A surface that mixes exposed tryptophans and aliphatic side chains with charged groups poses a double problem: a binder must cover the greasy parts closely without stranding a charge away from water. Here that surface belonged to a superfamily II DNA helicase from Mycobacteriales, possibly a single domain of it, and the binder was an antibody Fv. No binder described here was made or assayed, so all structures and binding effects are predictions.

Target sequence: MAEVFVIDRILTKPGQTRRFVDRYLAEYAPGARERGMTLQNVLVSPPIWFDDQSNTVTITWSLPSPLAWWQMTWQGRPDATVGQWWSAIDELVVERTRSVAAAAHDVDALCGEATDV

Starting Fv: VH: EVQLVESGGGLVQPGGSLRLSCAASGFTISDYIIHWVRQAPGKGLEWVAKIEVAKNEKYYADSVKGRFTISADTSKNTAYLQMNSLRAEDTAVYYCSRQRVILLGLYFAYWGQGTLVTVSS VL: DIQMTQSPSSLSASVGDRVTITCRASQDIDNELAWYQQKPGKAPKLLIYSASRLHSGVPSRFSGSRSGTDFTLTISSLQPEDFATYYCQQYYNYPPFTFGQGTKVEIK

Predicted complex (target, then binder):
């Protein structure tokens, strides 16, 4: 069973990085855990709480399988409170992306046309 | 060889009930998600219900909620669709299908031959 | 629910023709779309998933593409066995999965 990763990359507005991280962990993370995600790390780059500059925040979550990823996704997409949270937090954000990843050695098994046995 | 075989279709009056069976072979249904998809005569495909067999989690289309119940018996490797309070618009060929889930894809690769349900007075 | 609108509803073509079928989603569905082929009296057969990825055993004359919410199935050179009805299906917002109404490809 191959792990799947969800990676949030956030470019924060100048001076807003600590506030973003605090709200992400207090407000977003509990629901994300309820949808089956496990928090792996929260990284701030550069590792300085600027008063007047932006940071990139990289948050990595894991799920134990592709099915767990689909189950998480189907819970979150119709949940208006998830979308509302992201819309609200955008006041602290310049741009954000979410990507899905896997270990390179798992890619053929996870994303290719596998024989269904 | 992966196979799904539907049975239990037939003619029934409005308000009646039928139970459809989906017998699986070549795989263990407890490891998969089983769906029912129907097709009214001369019409397109409509998703009806699914069961995540391992978790016994069930989901239904709005058109059948409260009337249909999907279930599975892992000892018989068979999924079921109990259809109650049948209406004329439930007339269709009913297919069961096994869902394949990969990270970039979710699809119905394996289908049974279908069983016809006719609801008519 | 996400509505999938196929066009045309039917078309007539000759063996060797290039055939194009379009499916439009009522909202963004990313690449989460599959194409199926169905012959009379038979269950649907998966052709393409993830908008453009060919299912195992499907001939390379079939291809899929996406432009925004418009998805296209193309048969580059129609063969006698390709006369069938084709359906698109979204799996972005589930449940329910929703299918297009179908496109019948007939012999000219």

The prefixes H: and L: mark the heavy and light chains, each numbered sequentially, and unprefixed residues belong to the target. Initially CDR-H3 lay against Pro66, Leu67, Trp69, Trp70 and Trp74, with salt bridges to Arg77 and Asp116 nearby. Each variant was built on and compared with the reference, the best design up to that point.

The substitutions H:Y107W and L:Y49G were predicted to be harmless, and the reference stayed. Either aromatic residue at H:107 only grazed Glu113. Removing the ring of framework residue L:Tyr49 cost a hydrogen bond and packing with Glu113, which suggested that these contacts were dispensable.

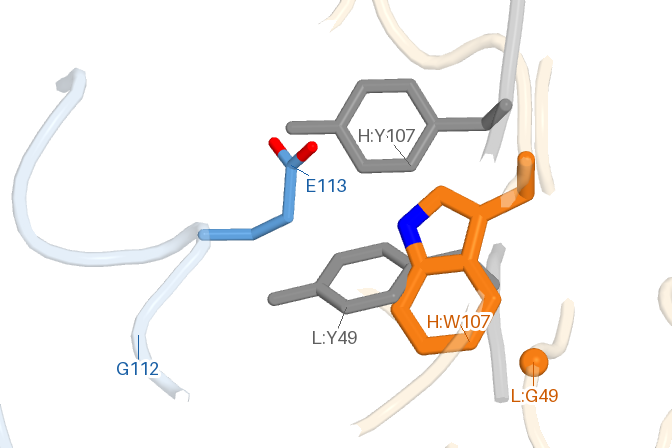
L:Y49G and H:Y107W near Gly112 and Glu113, with old side chains gray, new ones orange and target residues blue. These views use one predicted model apiece and draw its polar contacts as dashes; the text counts only contacts that most of the models share.

With H:V101L and H:L106A, the Fv was predicted to bind worse. H:Val101 had rested on Pro66 and Leu67, and H:Leu106 on Trp70 and Trp74. The variant could not be placed reliably, but alanine may have been too small to cover the tryptophans.

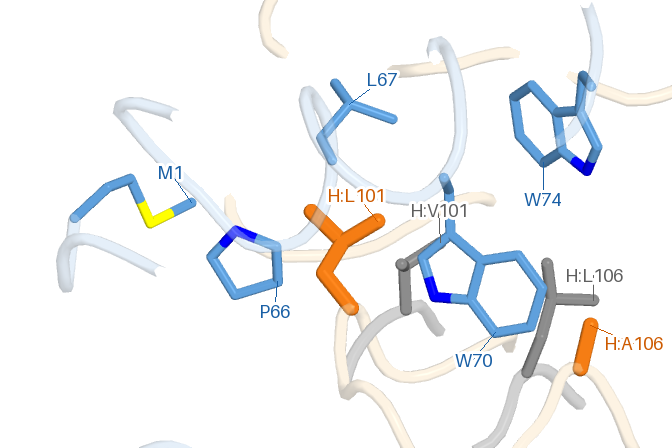
H:V101L and H:L106A with Pro66, Leu67, Trp70 and Trp74.

Combining H:R100S with H:Y110R made little predicted difference. Serine gave up the salt bridge to Asp116, while the new H:Arg110 formed one where tyrosine had packed. Moving the positive charge may have compensated, but the pair was not kept.

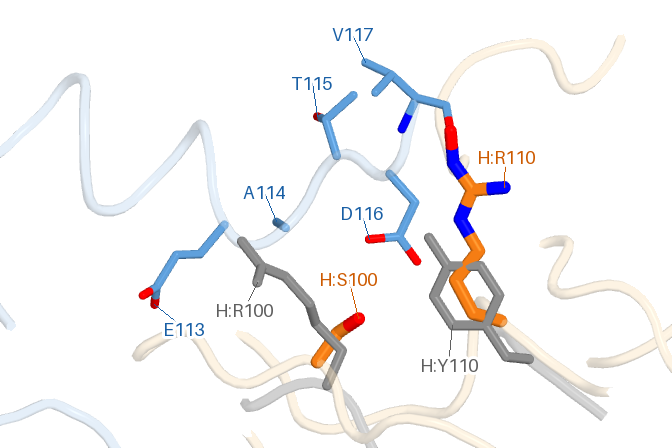
H:R100S and H:Y110R beside the stretch from Glu113 to Val117.

H:Y32L together with H:L103D was computed to be unfavorable. H:Tyr32 had made no lasting contact, whereas H:Leu103 had sat among Val4, Pro66, Trp69, Val100 and Cys111. No dependable pose emerged, but burying a carboxylate in such nonpolar surroundings would probably be costly.

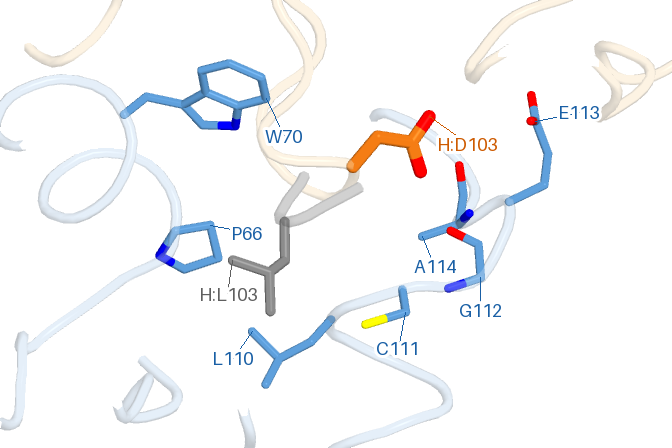
H:L103D overlaid on the reference's pose, near Pro66, Trp70 and Leu110.

The predicted effect of L:E32I and L:S56N was neutral, leaving the reference unchanged. Isoleucine still touched Trp70 but lost glutamate's salt bridge to Arg77. Asparagine retained the backbone hydrogen bond to Glu113 and added packing there, so the bridge seemed expendable in this combination.

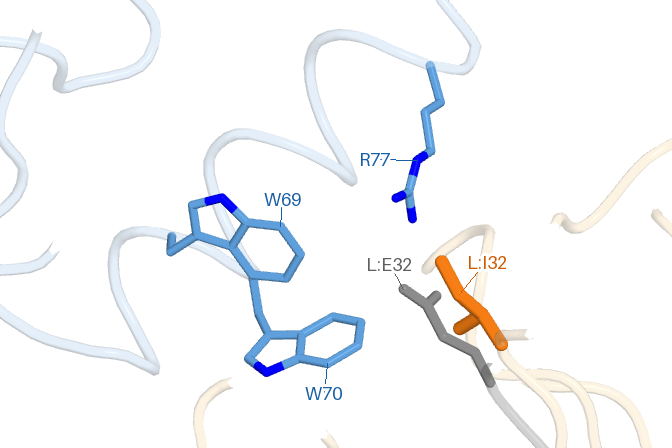
L:E32I with Trp69, Trp70 and Arg77.

A variant carrying H:L103F and H:L106V was predicted to bind better and became the reference. Phenylalanine touched fewer residues than leucine had, but kept Trp69, Val100 and the backbone hydrogen bond with Leu110. Valine still covered Trp70 and Trp74. The contacts alone did not explain the gain, though a rigid ring may have suited the nonpolar pocket.

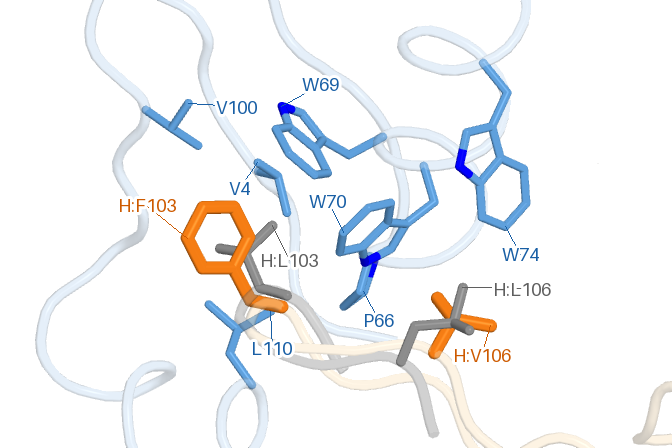
H:L103F and H:L106V among Trp69, Trp70, Trp74, Val100 and Leu110.

H:G105V with L:H55V was predicted to be severely damaging, and the binding geometry became uncertain. H:Gly105 had brushed Trp70, and L:His55 had hydrogen-bonded to Glu113. Valine cannot replace that bond, and in CDR-H3 it may have obstructed a backbone conformation accessible to glycine.

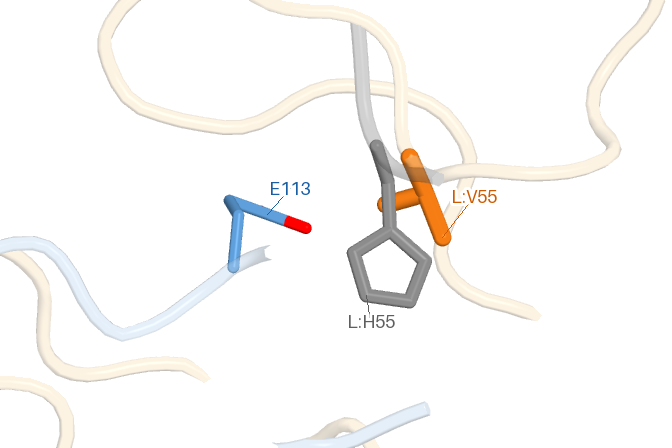
L:H55V overlaid on the reference's pose, beside Glu113.

For H:F103M and H:G105M, the predicted effect was strongly negative, with no trustworthy pose. A flexible chain replaced the ring against Trp69 and Val100, and the glycine near Trp70 acquired a long side chain. Either change could have disturbed the loop's fit.

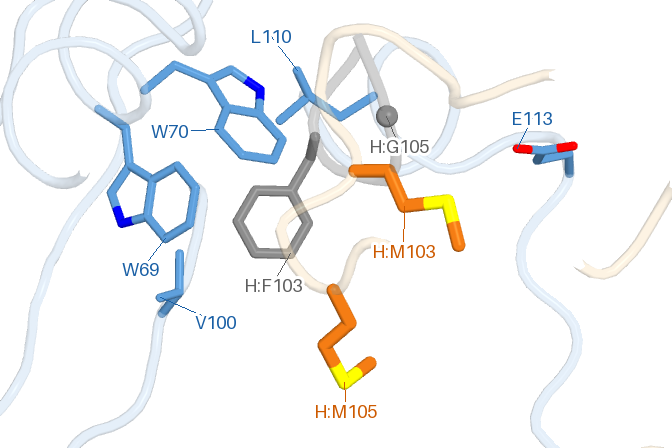
H:F103M and H:G105M near Trp69, Trp70, Val100 and Leu110.

The pair H:I102M and H:V106F was predicted to be harmful. Methionine preserved the backbone hydrogen bond to Trp70 and reached Gly112 as well as Cys111, while phenylalanine stayed on both tryptophans. H:Arg100 lost its packing on Asp116. These contacts offered no clear explanation, although the larger ring may have crowded its site.

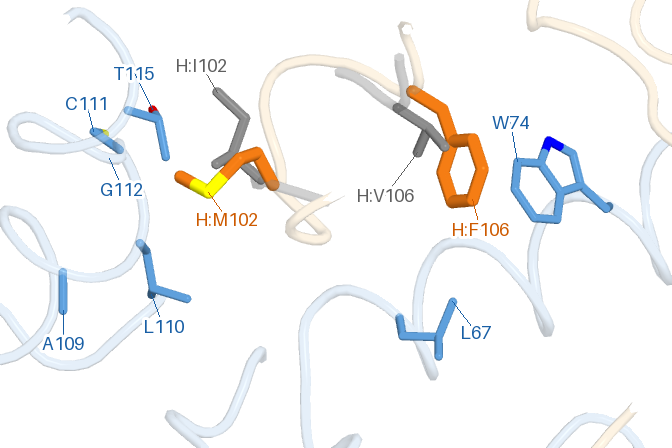
H:I102M and H:V106F with Trp74, Cys111 and Gly112.

Introducing H:I102N and H:G105Y gave an Fv predicted to bind much worse. H:Ile102 had packed against Cys111, but the new contacts could not be established. Valine, methionine and tyrosine at H:105 had now all accompanied large losses, implicating the removal of glycine, although it was never replaced alone.

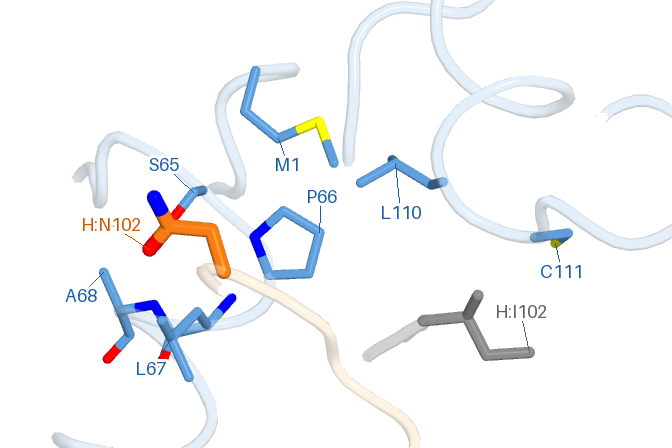
H:I102N overlaid on the reference's pose, near Pro66, Leu67 and Cys111.

H:Y110N and L:F97L were computed to be highly unfavorable together. H:Tyr110 had only skimmed Asp116 in this reference, and L:Phe97 had leaned on Trp74. With no credible pose, the cause remained unclear; shrinking two aromatic residues might have weakened support for the loops.

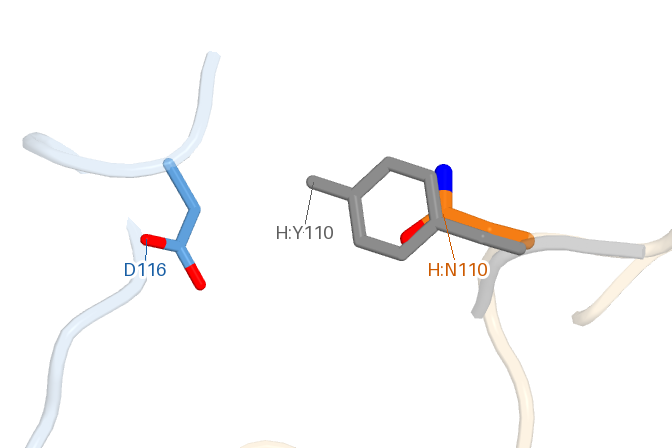
H:Y110N overlaid on the reference's pose, beside Asp116.

H:I102T with L:E32D was predicted to be helpful, and both were carried forward. Threonine kept the backbone bond to Trp70 and the contact with Cys111, and added Gly112. Aspartate maintained the Trp70 contact and the Arg77 salt bridge. Threonine retains isoleucine's branching and aspartate retains glutamate's charge, so the smaller pair perhaps made similar interactions with less strain.

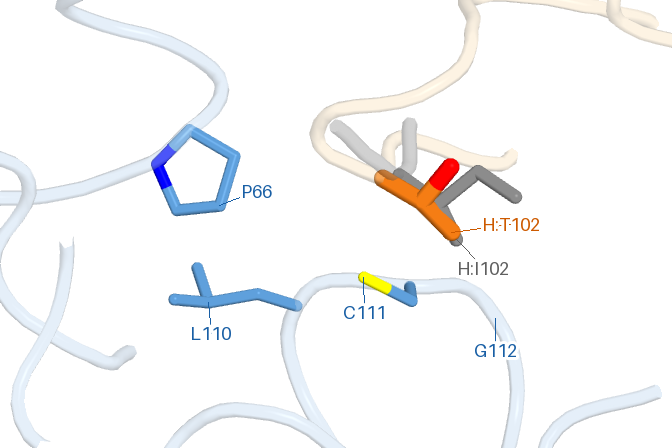
H:I102T with Pro66, Leu110, Cys111 and Gly112.

The combination of H:Y32K and H:Q99M was predicted to be advantageous and became the reference. Tyrosine had lacked a steady partner and glutamine had only grazed Leu67, but both replacements packed against Val117, and H:Met99 formed a backbone hydrogen bond with it. The pose shifted, bringing H:Ile33 from Leu67 to Val117 and H:Arg98 onto the backbone of Asp116. Hydrogen bonds from H:Glu52 to Gln71 and from H:Phe103 to Leu110 disappeared, apparently outweighed by the new grip on the target's tail.

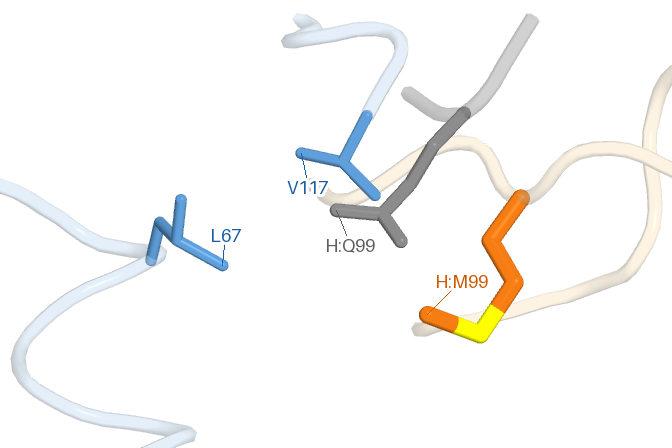
H:Q99M with Leu67 and Val117.

With H:F103I and L:Y92D, the predicted effect was negative. In the shifted pose, H:Phe103 had touched Val4, Pro66, Trp69, Val100 and Leu110, and isoleucine no longer reached Val100. Aspartate kept tyrosine's contacts with Arg77 and added a salt bridge, which may not have repaid a less completely filled pocket.

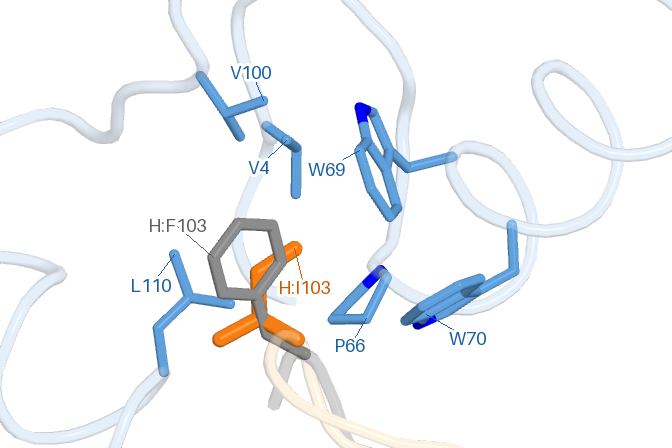
H:F103I among Val4, Pro66, Trp69, Val100 and Leu110.

H:F103T plus L:D32F was predicted to be very harmful. Threonine retained only Pro66 and Leu110 from the pocket, while the new light-chain ring lay on Trp70 and Arg77 without a salt bridge. Since losing that bridge had been tolerated earlier, the emptied pocket seemed the likelier cause, though the ring's bulk could have contributed.

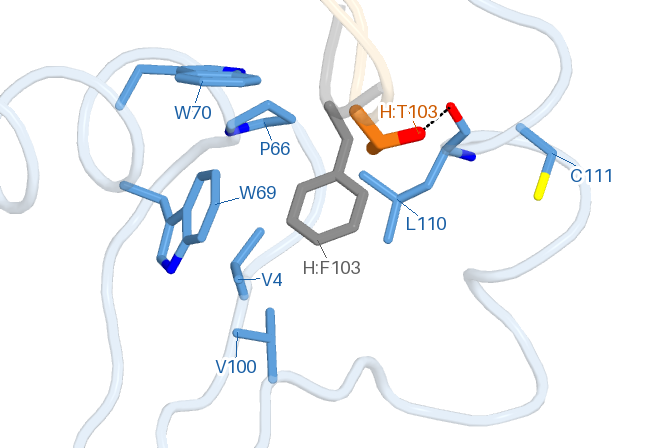
H:F103T with Pro66, Trp69, Val100 and Leu110.

H:R98V and H:R100N were predicted to be tolerated, without displacing the reference. Valine lost arginine's hydrogen bonds to the Asp116 and Val117 backbone but still packed on Val117. Asparagine traded the Asp116 salt bridge for a bond to that residue's backbone. H:Met99 moved from Val117 to Trp74, and H:Phe27 met Val117, suggesting that the tail could be held in several ways.

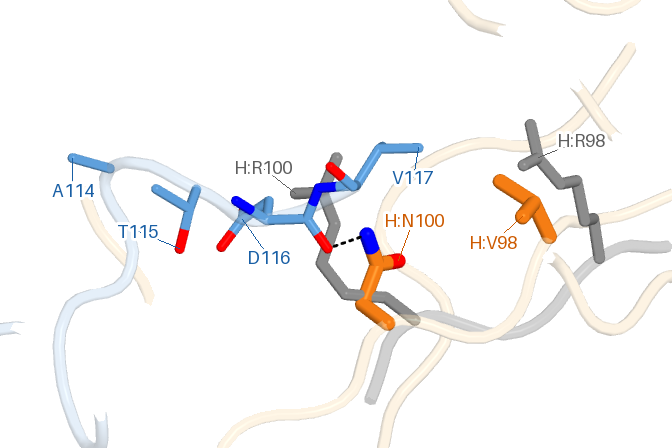
H:R98V and H:R100N beside Ala114, Thr115, Asp116 and Val117.

After H:V101I and L:F97L, the Fv was predicted to bind better, and both substitutions were kept. Isoleucine preserved valine's contacts with Leu67 and Val117 and its backbone bond with Thr115, while exchanging Pro66 for Trp70 and Trp74. L:Leu97 withdrew from Trp74, perhaps making room for it. L:F97L was therefore not always damaging, which cast suspicion on H:Y110N in the earlier pairing, although the background had changed.

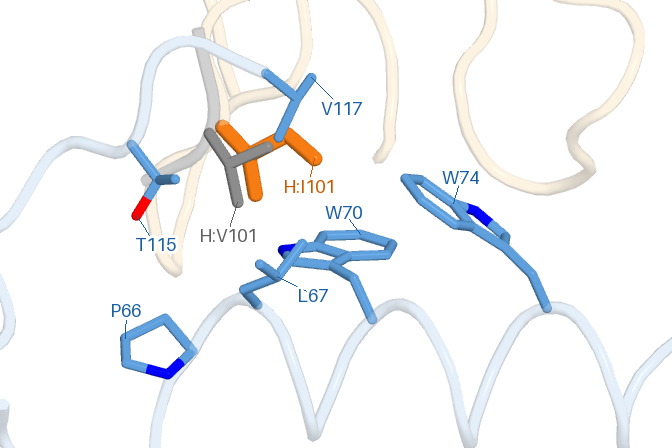
H:V101I with Leu67, Trp70, Trp74, Thr115 and Val117.

This variant was the best overall, predicted to bind far better than the starting Fv, with a confidently modelled interface. It carried H:Y32K, H:Q99M, H:V101I, H:I102T, H:L103F, H:L106V, L:E32D and L:F97L.

Final Fv: VH: EVQLVESGGGLVQPGGSLRLSCAASGFTISDKIIHWVRQAPGKGLEWVAKIEVAKNEKYYADSVKGRFTISADTSKNTAYLQMNSLRAEDTAVYYCSRMRITFLGVYFAYWGQGTLVTVSS VL: DIQMTQSPSSLSASVGDRVTITCRASQDIDNDLAWYQQKPGKAPKLLIYSASRLHSGVPSRFSGSRSGTDFTLTISSLQPEDFATYYCQQYYNYPPLTFGQGTKVEIK

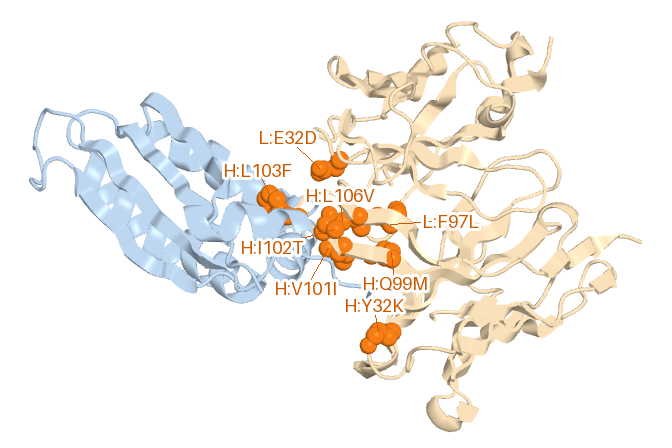
The final complex, with the target pale blue, the binder pale orange and side chains differing from the start as orange spheres.

The predictions favored a closely fitted, mostly hydrophobic CDR-H3, with the caveat that every substitution was judged in a pair. They favored phenylalanine at H:103 for the pocket of Pro66, Trp69, Val100 and Leu110, and modest branched side chains, H:Ile101 and H:Val106, over Trp70 and Trp74. Compact H:Thr102 suited the neighboring position, whose backbone bonded to Trp70. The tail was best held by backbone hydrogen bonds from H:99 and H:101, with H:Lys32 and H:Met99 supplying nonpolar surface for Val117. L:Asp32 and H:Arg100 complemented Arg77 and Asp116, although individual salt bridges appeared negotiable and the final design needed no contact with Glu113. The changes to avoid, on these predictions, were any side chain at H:105, smaller, flexible or charged residues at H:103, very small or bulky ones at H:106, and probably asparagine at H:110.